Designing a minibinder against flagellar FliJ

The binder covers a stretch of helical surface on FliJ, a flagellar protein from Pseudomonadota. Tyrosine, phenylalanine and leucine side chains lie there among glutamines and charged residues. All structures and outcomes described here are computed predictions, and none has been tested in an experiment.

Target sequence: MTRSKRIKPVVDVAERREQEQARRLGAAQRELEQQRQQLDQLIQYRDEYARQFENAGNTGLSVARLQDYRVFLARLNQAIDQQRQRISQSEQACEQQRQHWLASRTRAQALDKVADRYREEENQAQERRDQTESDEFALQRHQRNKDRDRS

Starting binder, 88 residues: DDDDDDAEEAFMEFVRGVLKPARKAVEHGSDPDSIEMVIPGLRALIIIAEIMKDDSDDDSREAIAEVLSELRSGQRKASEPLSVLRSQ

Here is the predicted structure of the unmutated complex.
Amino acid sequence: MTRSKRIKPVVDVAERREQEQARRLGAAQRELEQQRQQLDQLIQYRDEYARQFENAGNTGLSVARLQDYRVFLARLNQAIDQQRQRISQSEQACEQQRQHWLASRTRAQALDKVADRYREEENQAQERRDQTESDEFALQRHQRNKDRDRS
Amino acid sequence: DDDDDDAEEAFMEFVRGVLKPARKAVEHGSDPDSIEMVIPGLRALIIIAEIMKDDSDDDSREAIAEVLSELRSGQRKASEPLSVLRSQ
Repeated sequence: MTRSKRIKPVVDVAERREQEQARRLGAAQRELEQQRQQLDQLIQYRDEYARQFENAGNTGLSVARLQDYRVFLARLNQAIDQQRQRISQSEQACEQQRQHWLASRTRAQALDKVADRYREEENQAQERRDQTESDEFALQRHQRNKDRDRS
Repeated sequence: DDDDDDAEEAFMEFVRGVLKPARKAVEHGSDPDSIEMVIPGLRALIIIAEIMKDDSDDDSREAIAEVLSELRSGQRKASEPLSVLRSQ
């Protein structure tokens, strides 16, 4: 079995691993985008809540209702801060996954180049063998003709 | 993490605290301005519940899905005209 045929399973594994890392990166990126959209919606609804409460305040809200509003708004702000932390962690995870994908792509590309080199070396070795056999047949034919001519 | 479990339970208690007054306001025919005040809050809680559901294990996810169903039902009731609500 030639070196190019022996390396093919290794190349195939490297290519499959690169594709797996690409899929993982894509999934992480989609999750990050969803988290960013959820943060934007939270901020929008927090702002709408505050505006609605301010507008309704002209209708004579009690002190107890104002306190409930403030507690709820503080909780929304806490949830927004927690989501920002999750986004920061997901951004770091996406960068790590991107580096894993780049490494796997580099390995697959390097193995492709090695496989190409093996095939080229094997083709050249075969061409040398074919030329040597042709030269040997010509030499043998030349020697046979010389022997016949002396006869 | 233990901190993640504590935060999830604290969130559920907070959600129940918001849902109960909102349901009473809707069911007892509070004026429309009171109902409108809770709608953005319910929308925000729905987003928070969706975030927690996506980050939770299977058992917690199921419990959060029940809360999410309650939040969405409360949002629909808060959005209905008062005449429809009182006829029920």

At the start, the binder's second helix makes most of the contacts, running from M37, against target F53 and A56, to D55, which forms a salt bridge with target R86. Its first helix adds F14 and V18 beside target F72. Every edit is to the binder, and each mutant is made from and compared with the best design so far, called the parent.

1. In this binder, P40I is predicted to boost binding greatly. The proline in helix 2 rests against target E48 and Y49, and isoleucine keeps both while reaching target Y45. Binder M37 also picks up target Y49, although binder V18 leaves target F72. The gain may come from covering more aromatic surface, from restoring the backbone NH that proline denies a helix, or from both. This mutant becomes the parent.

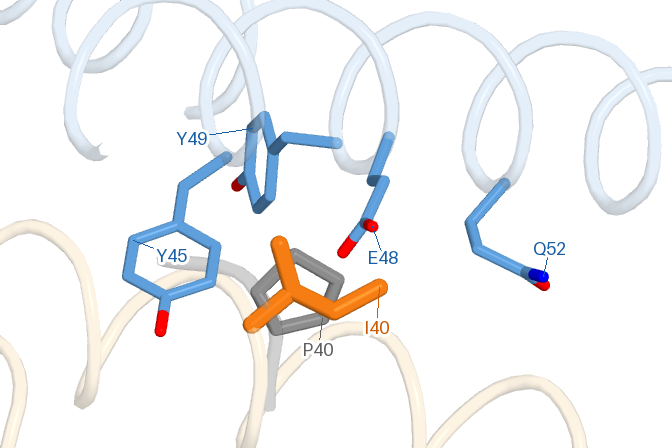
P40I beside target Y45, E48, Y49 and Q52, with the old side chain in gray, the new one in orange and target residues in blue. Only one of the repeated predictions is pictured each time, with dashes for its possible hydrogen bonds; the text follows the consensus of the predictions, so the two can differ.

2. Following F11D/S34W, predicted binding to the target is sharply reduced. In the parent, F11 in helix 1 only grazes target R75, as S34 in helix 2 does target R65. The aspartate now forms a salt bridge with R75 and the tryptophan lies against R65, while binder I48 loses target L42. New contacts need not make a better design, though the cost cannot be assigned to either edit alone. Neither is kept.

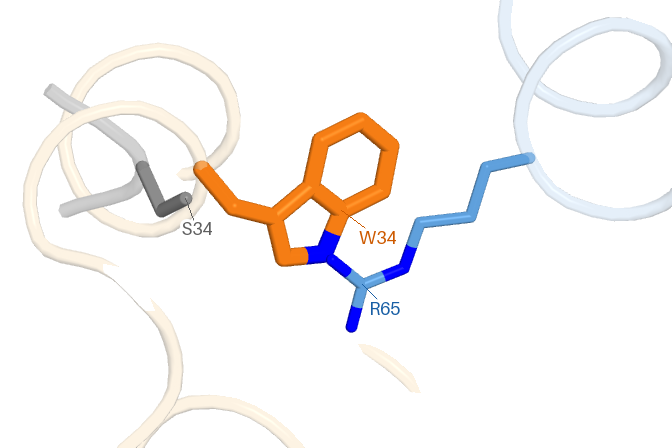
S34W beside target R65.

3. Where A44V/L45F is made, this binder's modelled affinity slips. Both sites are in the middle of helix 2. Valine keeps the alanine's contacts with target Y45 and L76 and adds target F72, which residue 45 touches as either leucine or phenylalanine. However, binder F14 loses F72 and binder I48 loses target L42, suggesting that the added bulk displaces neighbouring side chains. The parent stays.

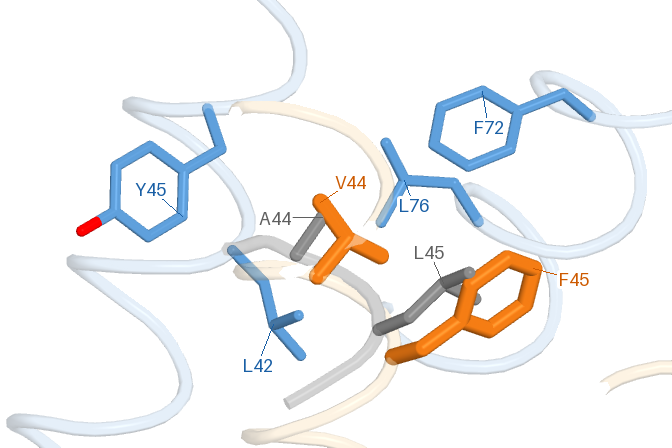
A44V/L45F among target L42, Y45, F72 and L76.

4. In this binder, I47H is expected to reduce binding severely. The isoleucine in helix 2 nestles among target Q38, Q41, L42 and Y45. The mutant cannot be placed reliably on the target, so its contacts are unknown. A flat, polar histidine ring is plausibly a poor substitute for a branched hydrocarbon here, and I47 is retained.

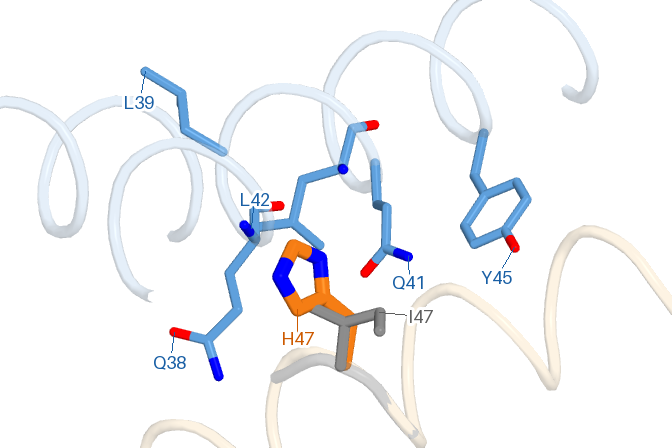
I47H laid onto the parent's pose, with target Q38, L39, Q41, L42 and Y45.

5. Following V38D/G41A, computed binding to the target is enhanced. Binder V38 has no lasting partner, whereas aspartate forms a salt bridge with target R65, which also gains a backbone hydrogen bond with binder S34. Further along helix 2, G41 only brushes target Y49 and F72, and alanine sets its methyl group against F72. Alanine also generally favors a helix more than glycine does. Either edit or both could be responsible, and they join P40I in the new parent.

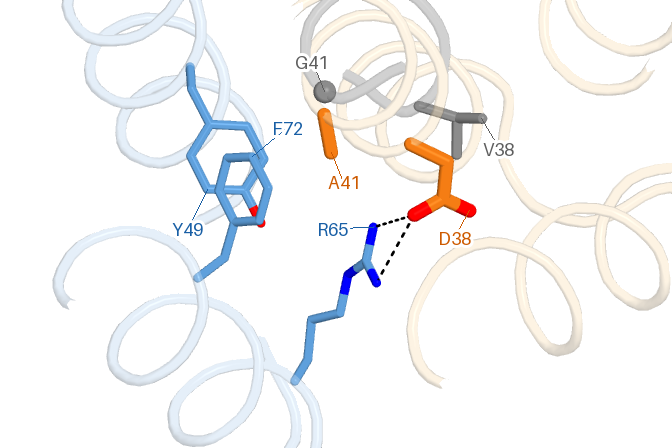
V38D/G41A with target Y49, R65 and F72.

6. Where E50Q is made, this binder's predicted affinity falls steeply. Glutamate and glutamine alike just skim target Q38 from helix 2, and the only contact lost is a hydrogen bond from binder S34 to target R65. The local contacts do not explain so large a drop. Since the edit removes a negative charge with little change in shape, a longer-range electrostatic effect is possible. The edit is discarded.

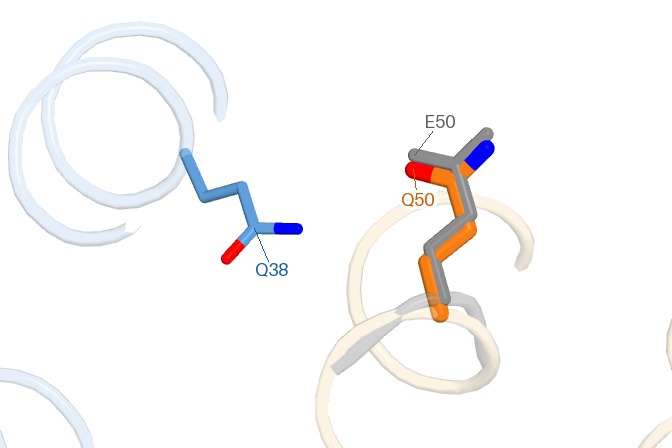
E50Q beside target Q38.

7. In this binder, I51L greatly reduces modelled binding. Isoleucine, late in helix 2, touches target Q38, Q83 and R86, but leucine holds only Q83. Nearby, binder I47 loses target Q38, binder I48 loses target L42, and binder D54 loses its hydrogen bond to target Q34. Binder F14 does gain target V71. Moving a side chain's branch point appears enough to loosen this end of the interface, and I51 stays.

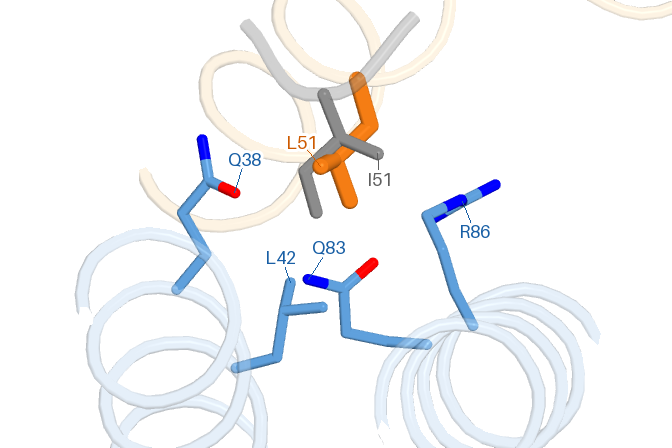
I51L among target Q38, L42, Q83 and R86.

8. Following G17E, binding to the target is predicted to weaken. Neither residue makes a persistent contact with the target from this site in helix 1, so the interface offers no explanation. The cause might lie in the binder's own packing or charge. The parent is unchanged.

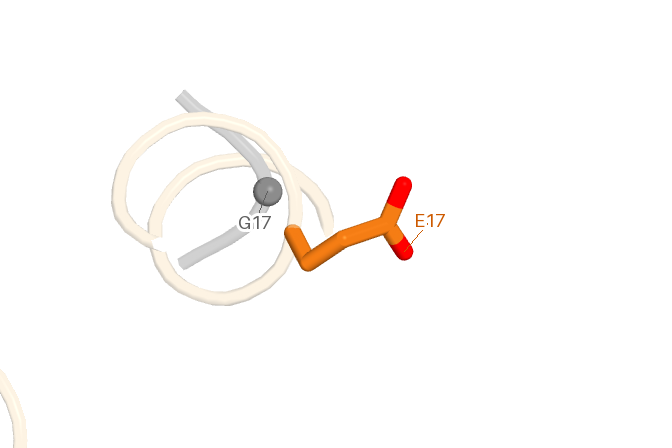
G17E, with no target residue near enough to be drawn.

9. Where F14N/P21I is made, this binder's computed affinity slips. In helix 1, F14 lies against target F72 and R75, while asparagine hardly reaches R75. Binder position 21, previously without a steady partner, now meets target V71, F72 and R75. Elsewhere, binder K24 pairs with target D68, binder M37 reaches target Y69, and binder E36 trades packing for a hydrogen bond at target Q52. Binder I40 loses Q52, and the backbone hydrogen bond between binder S34 and target R65 goes. The gains apparently fail to repay the losses, and neither edit is kept.

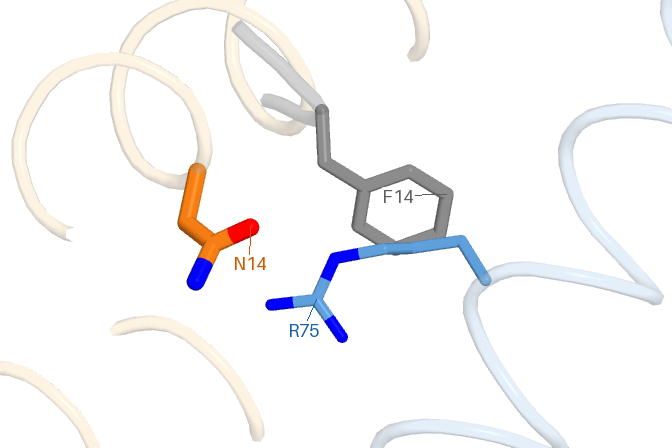
F14N beside target R75, with the parent laid onto the mutant's pose.

10. In this binder, F14D/I51Q is predicted to reduce binding. Aspartate stays against target R75 and forms a salt bridge with it, but gives up target F72. Glutamine hydrogen-bonds to target Q83 and keeps target R86, but loses target Q38. Binder V18 now touches F72, while binder S34 and M37 engage target Y69, with S34 losing its backbone bond to target R65. Polar contacts may compensate only partly for the hydrophobic ones removed, though the two edits cannot be separated. Both are dropped.

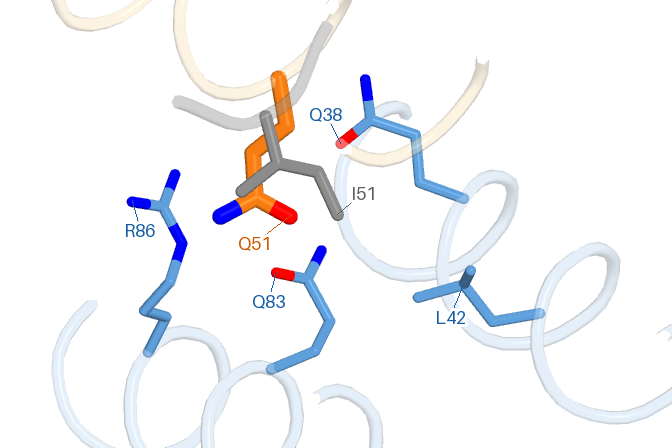
I51Q among target Q38, L42, Q83 and R86.

11. Following I40M, modelled binding to the target is reduced. In the current parent, I40 spans target Y45, E48, Y49 and Q52. Methionine keeps only E48 and Y49, and binder S34 loses its backbone hydrogen bond with target R65. A compact, branched side chain seems to fill this site better than a long, flexible one, and isoleucine remains.

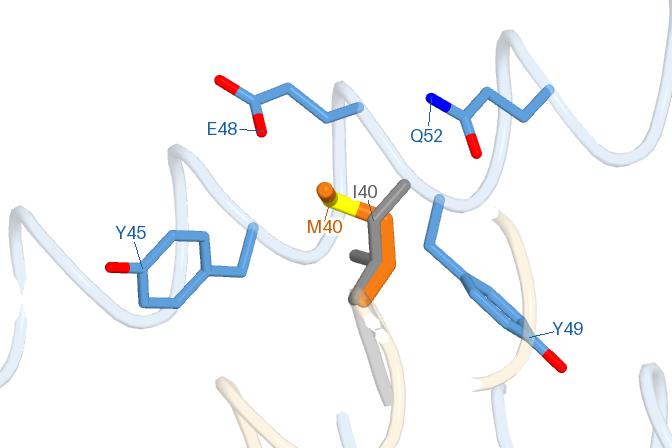
I40M with target Y45, E48, Y49 and Q52.

12. Where A44L is made, this binder's expected affinity drops sharply. Leucine adds target L42 and F72 to the alanine's contacts with target Y45 and L76, while binder S34 loses a hydrogen bond to target R65. Together with the earlier mutant carrying A44V, this suggests that the helices approach too closely here to accommodate more bulk. Alanine is kept.

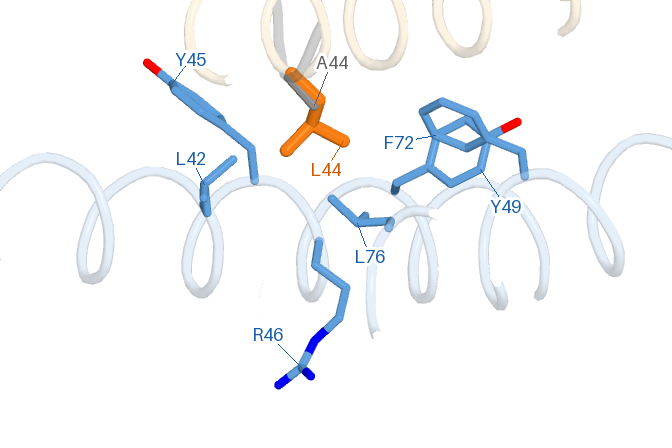
A44L among target L42, Y45, R46, Y49, F72 and L76.

13. In this binder, S30A/L45Q strongly reduces predicted binding. Position 30, in a binder loop, has no steady contact with the target before or after. Glutamine at 45 still lies against target F72, as leucine does, but binder F14 loses that ring. A polar amide in this hydrophobic cluster is a plausible cause, although an effect of the loop edit cannot be excluded. The parent stands.

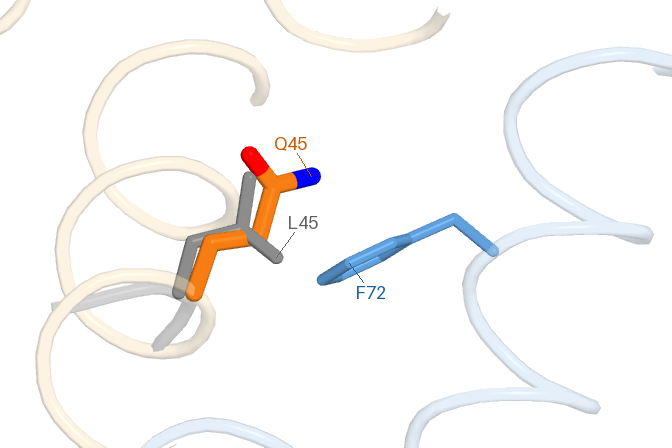
L45Q beside target F72.

14. Following E50R, computed binding to the target is much reduced. Arginine lacks even the glutamate's glancing contact with target Q38, and binder E36 comes away from target Q52. Again the contacts explain little. Both neutralizing and reversing this charge fare badly, which suggests that the negative charge itself matters. E50 stays.

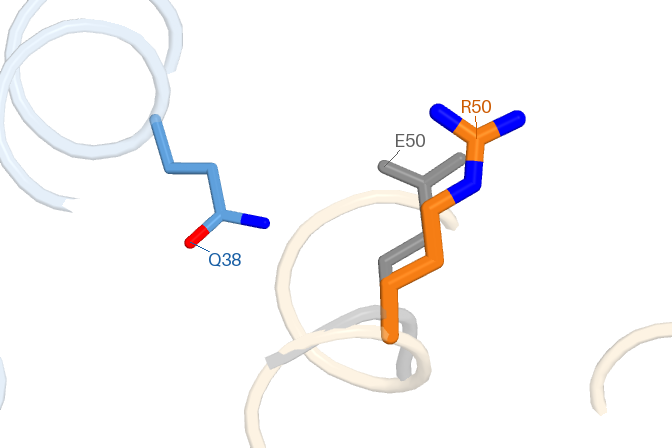
E50R beside target Q38.

15. Where D38R/I47M is made, this binder's predicted affinity falls a long way. Arginine removes the salt bridge with target R65 and may repel that residue. Methionine keeps the isoleucine's partners, target Q38, Q41, L42 and Y45. Binder F14 gains target V71, but binder A44 loses target L76, binder I51 loses target R86, and binder S34 loses its backbone bond with R65. Charge reversal and altered packing could each contribute, and neither edit is carried forward.

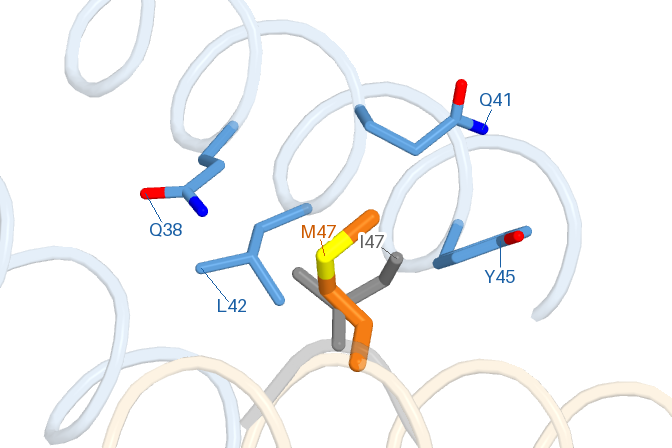
I47M among target Q38, Q41, L42 and Y45.

16. In this binder, S34G/I40A is expected to weaken binding greatly. Glycine makes backbone hydrogen bonds with target R65 and Y69, but lacks the serine's side-chain bond to R65. Alanine retains only target Y49, giving up Y45, E48 and Q52, and binder A44 also loses target Y45. The result fits the apparent value of reaching Y45 from position 40, though glycine may also destabilize helix 2. Both edits are set aside.

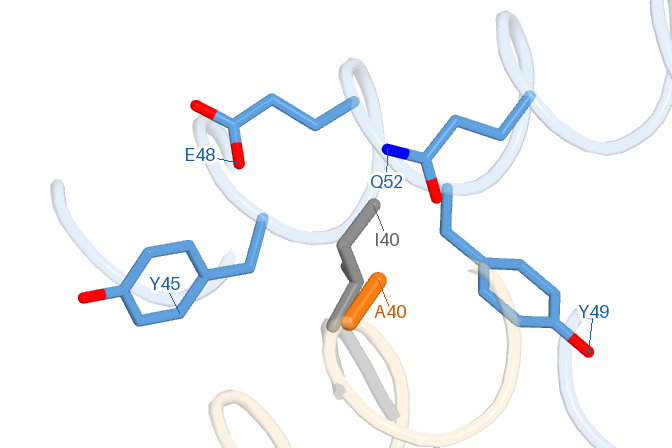
I40A with target Y45, E48, Y49 and Q52.

17. Following A41V/I48K, modelled binding to the target is heavily reduced. Valine adds target Y49 to the alanine's contact with target F72. Lysine leaves the isoleucine's site on target L42 and A79 and hydrogen-bonds to target Q82. Binder A44 and L45 lose target L76 and F72 respectively, and binder S34 loses a hydrogen bond to target R65. Crowding at 41, a charge at the hydrophobic site of 48, or both may be responsible. The parent is retained.

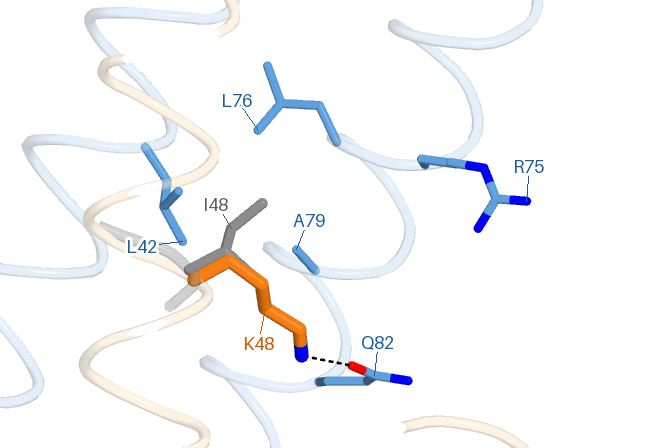
I48K among target L42, R75, L76, A79 and Q82.

The best design overall is mutant 5, which carries V38D/P40I/G41A. It is predicted to bind far better than the starting binder, and its interface is modelled with confidence.

Final sequence: DDDDDDAEEAFMEFVRGVLKPARKAVEHGSDPDSIEMDIIALRALIIIAEIMKDDSDDDSREAIAEVLSELRSGQRKASEPLSVLRSQ

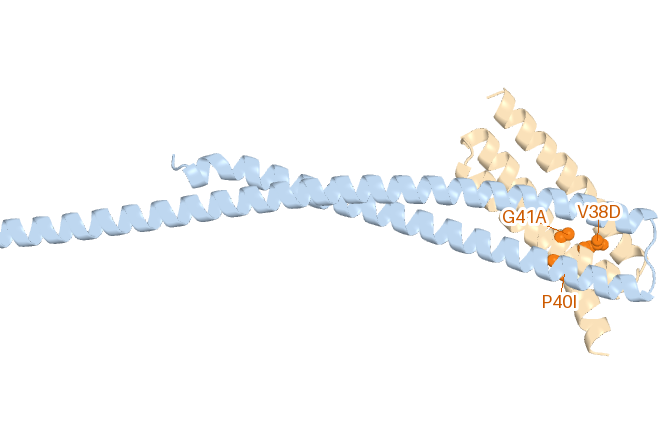
The whole final complex, with the target in pale blue, the binder in pale orange and the side chains of V38D/P40I/G41A as orange spheres.

Against this surface of FliJ, the predictions favor a helix with a closely fitted hydrophobic face. The clearest gain comes from isoleucine at binder position 40, over target Y45, E48, Y49 and Q52. Isoleucine is also preferred at 47, among target Q38, Q41, L42 and Y45, and at 51, against target Q38, Q83 and R86. Binder position 44 does best as a small alanine facing target Y45 and L76. Evidence from paired edits, which is less certain, supports binder A41, L45 and F14 around target F72, and binder I48 on target L42 and A79.

Around that face, the favored design has polar partners: binder S34 and D38 for target R65, binder D54 for target Q34, and binder D55 for target R86. The predictions also favor keeping binder E50 and G17, although neither has much direct contact with the target. They argue against extra bulk at 44, polar or charged replacements on the hydrophobic face, and loss of the negative charge at 50 or, less certainly, at 38. Even swaps as conservative as I40M and I51L are disfavored, so side-chain shape appears to matter alongside hydrophobicity.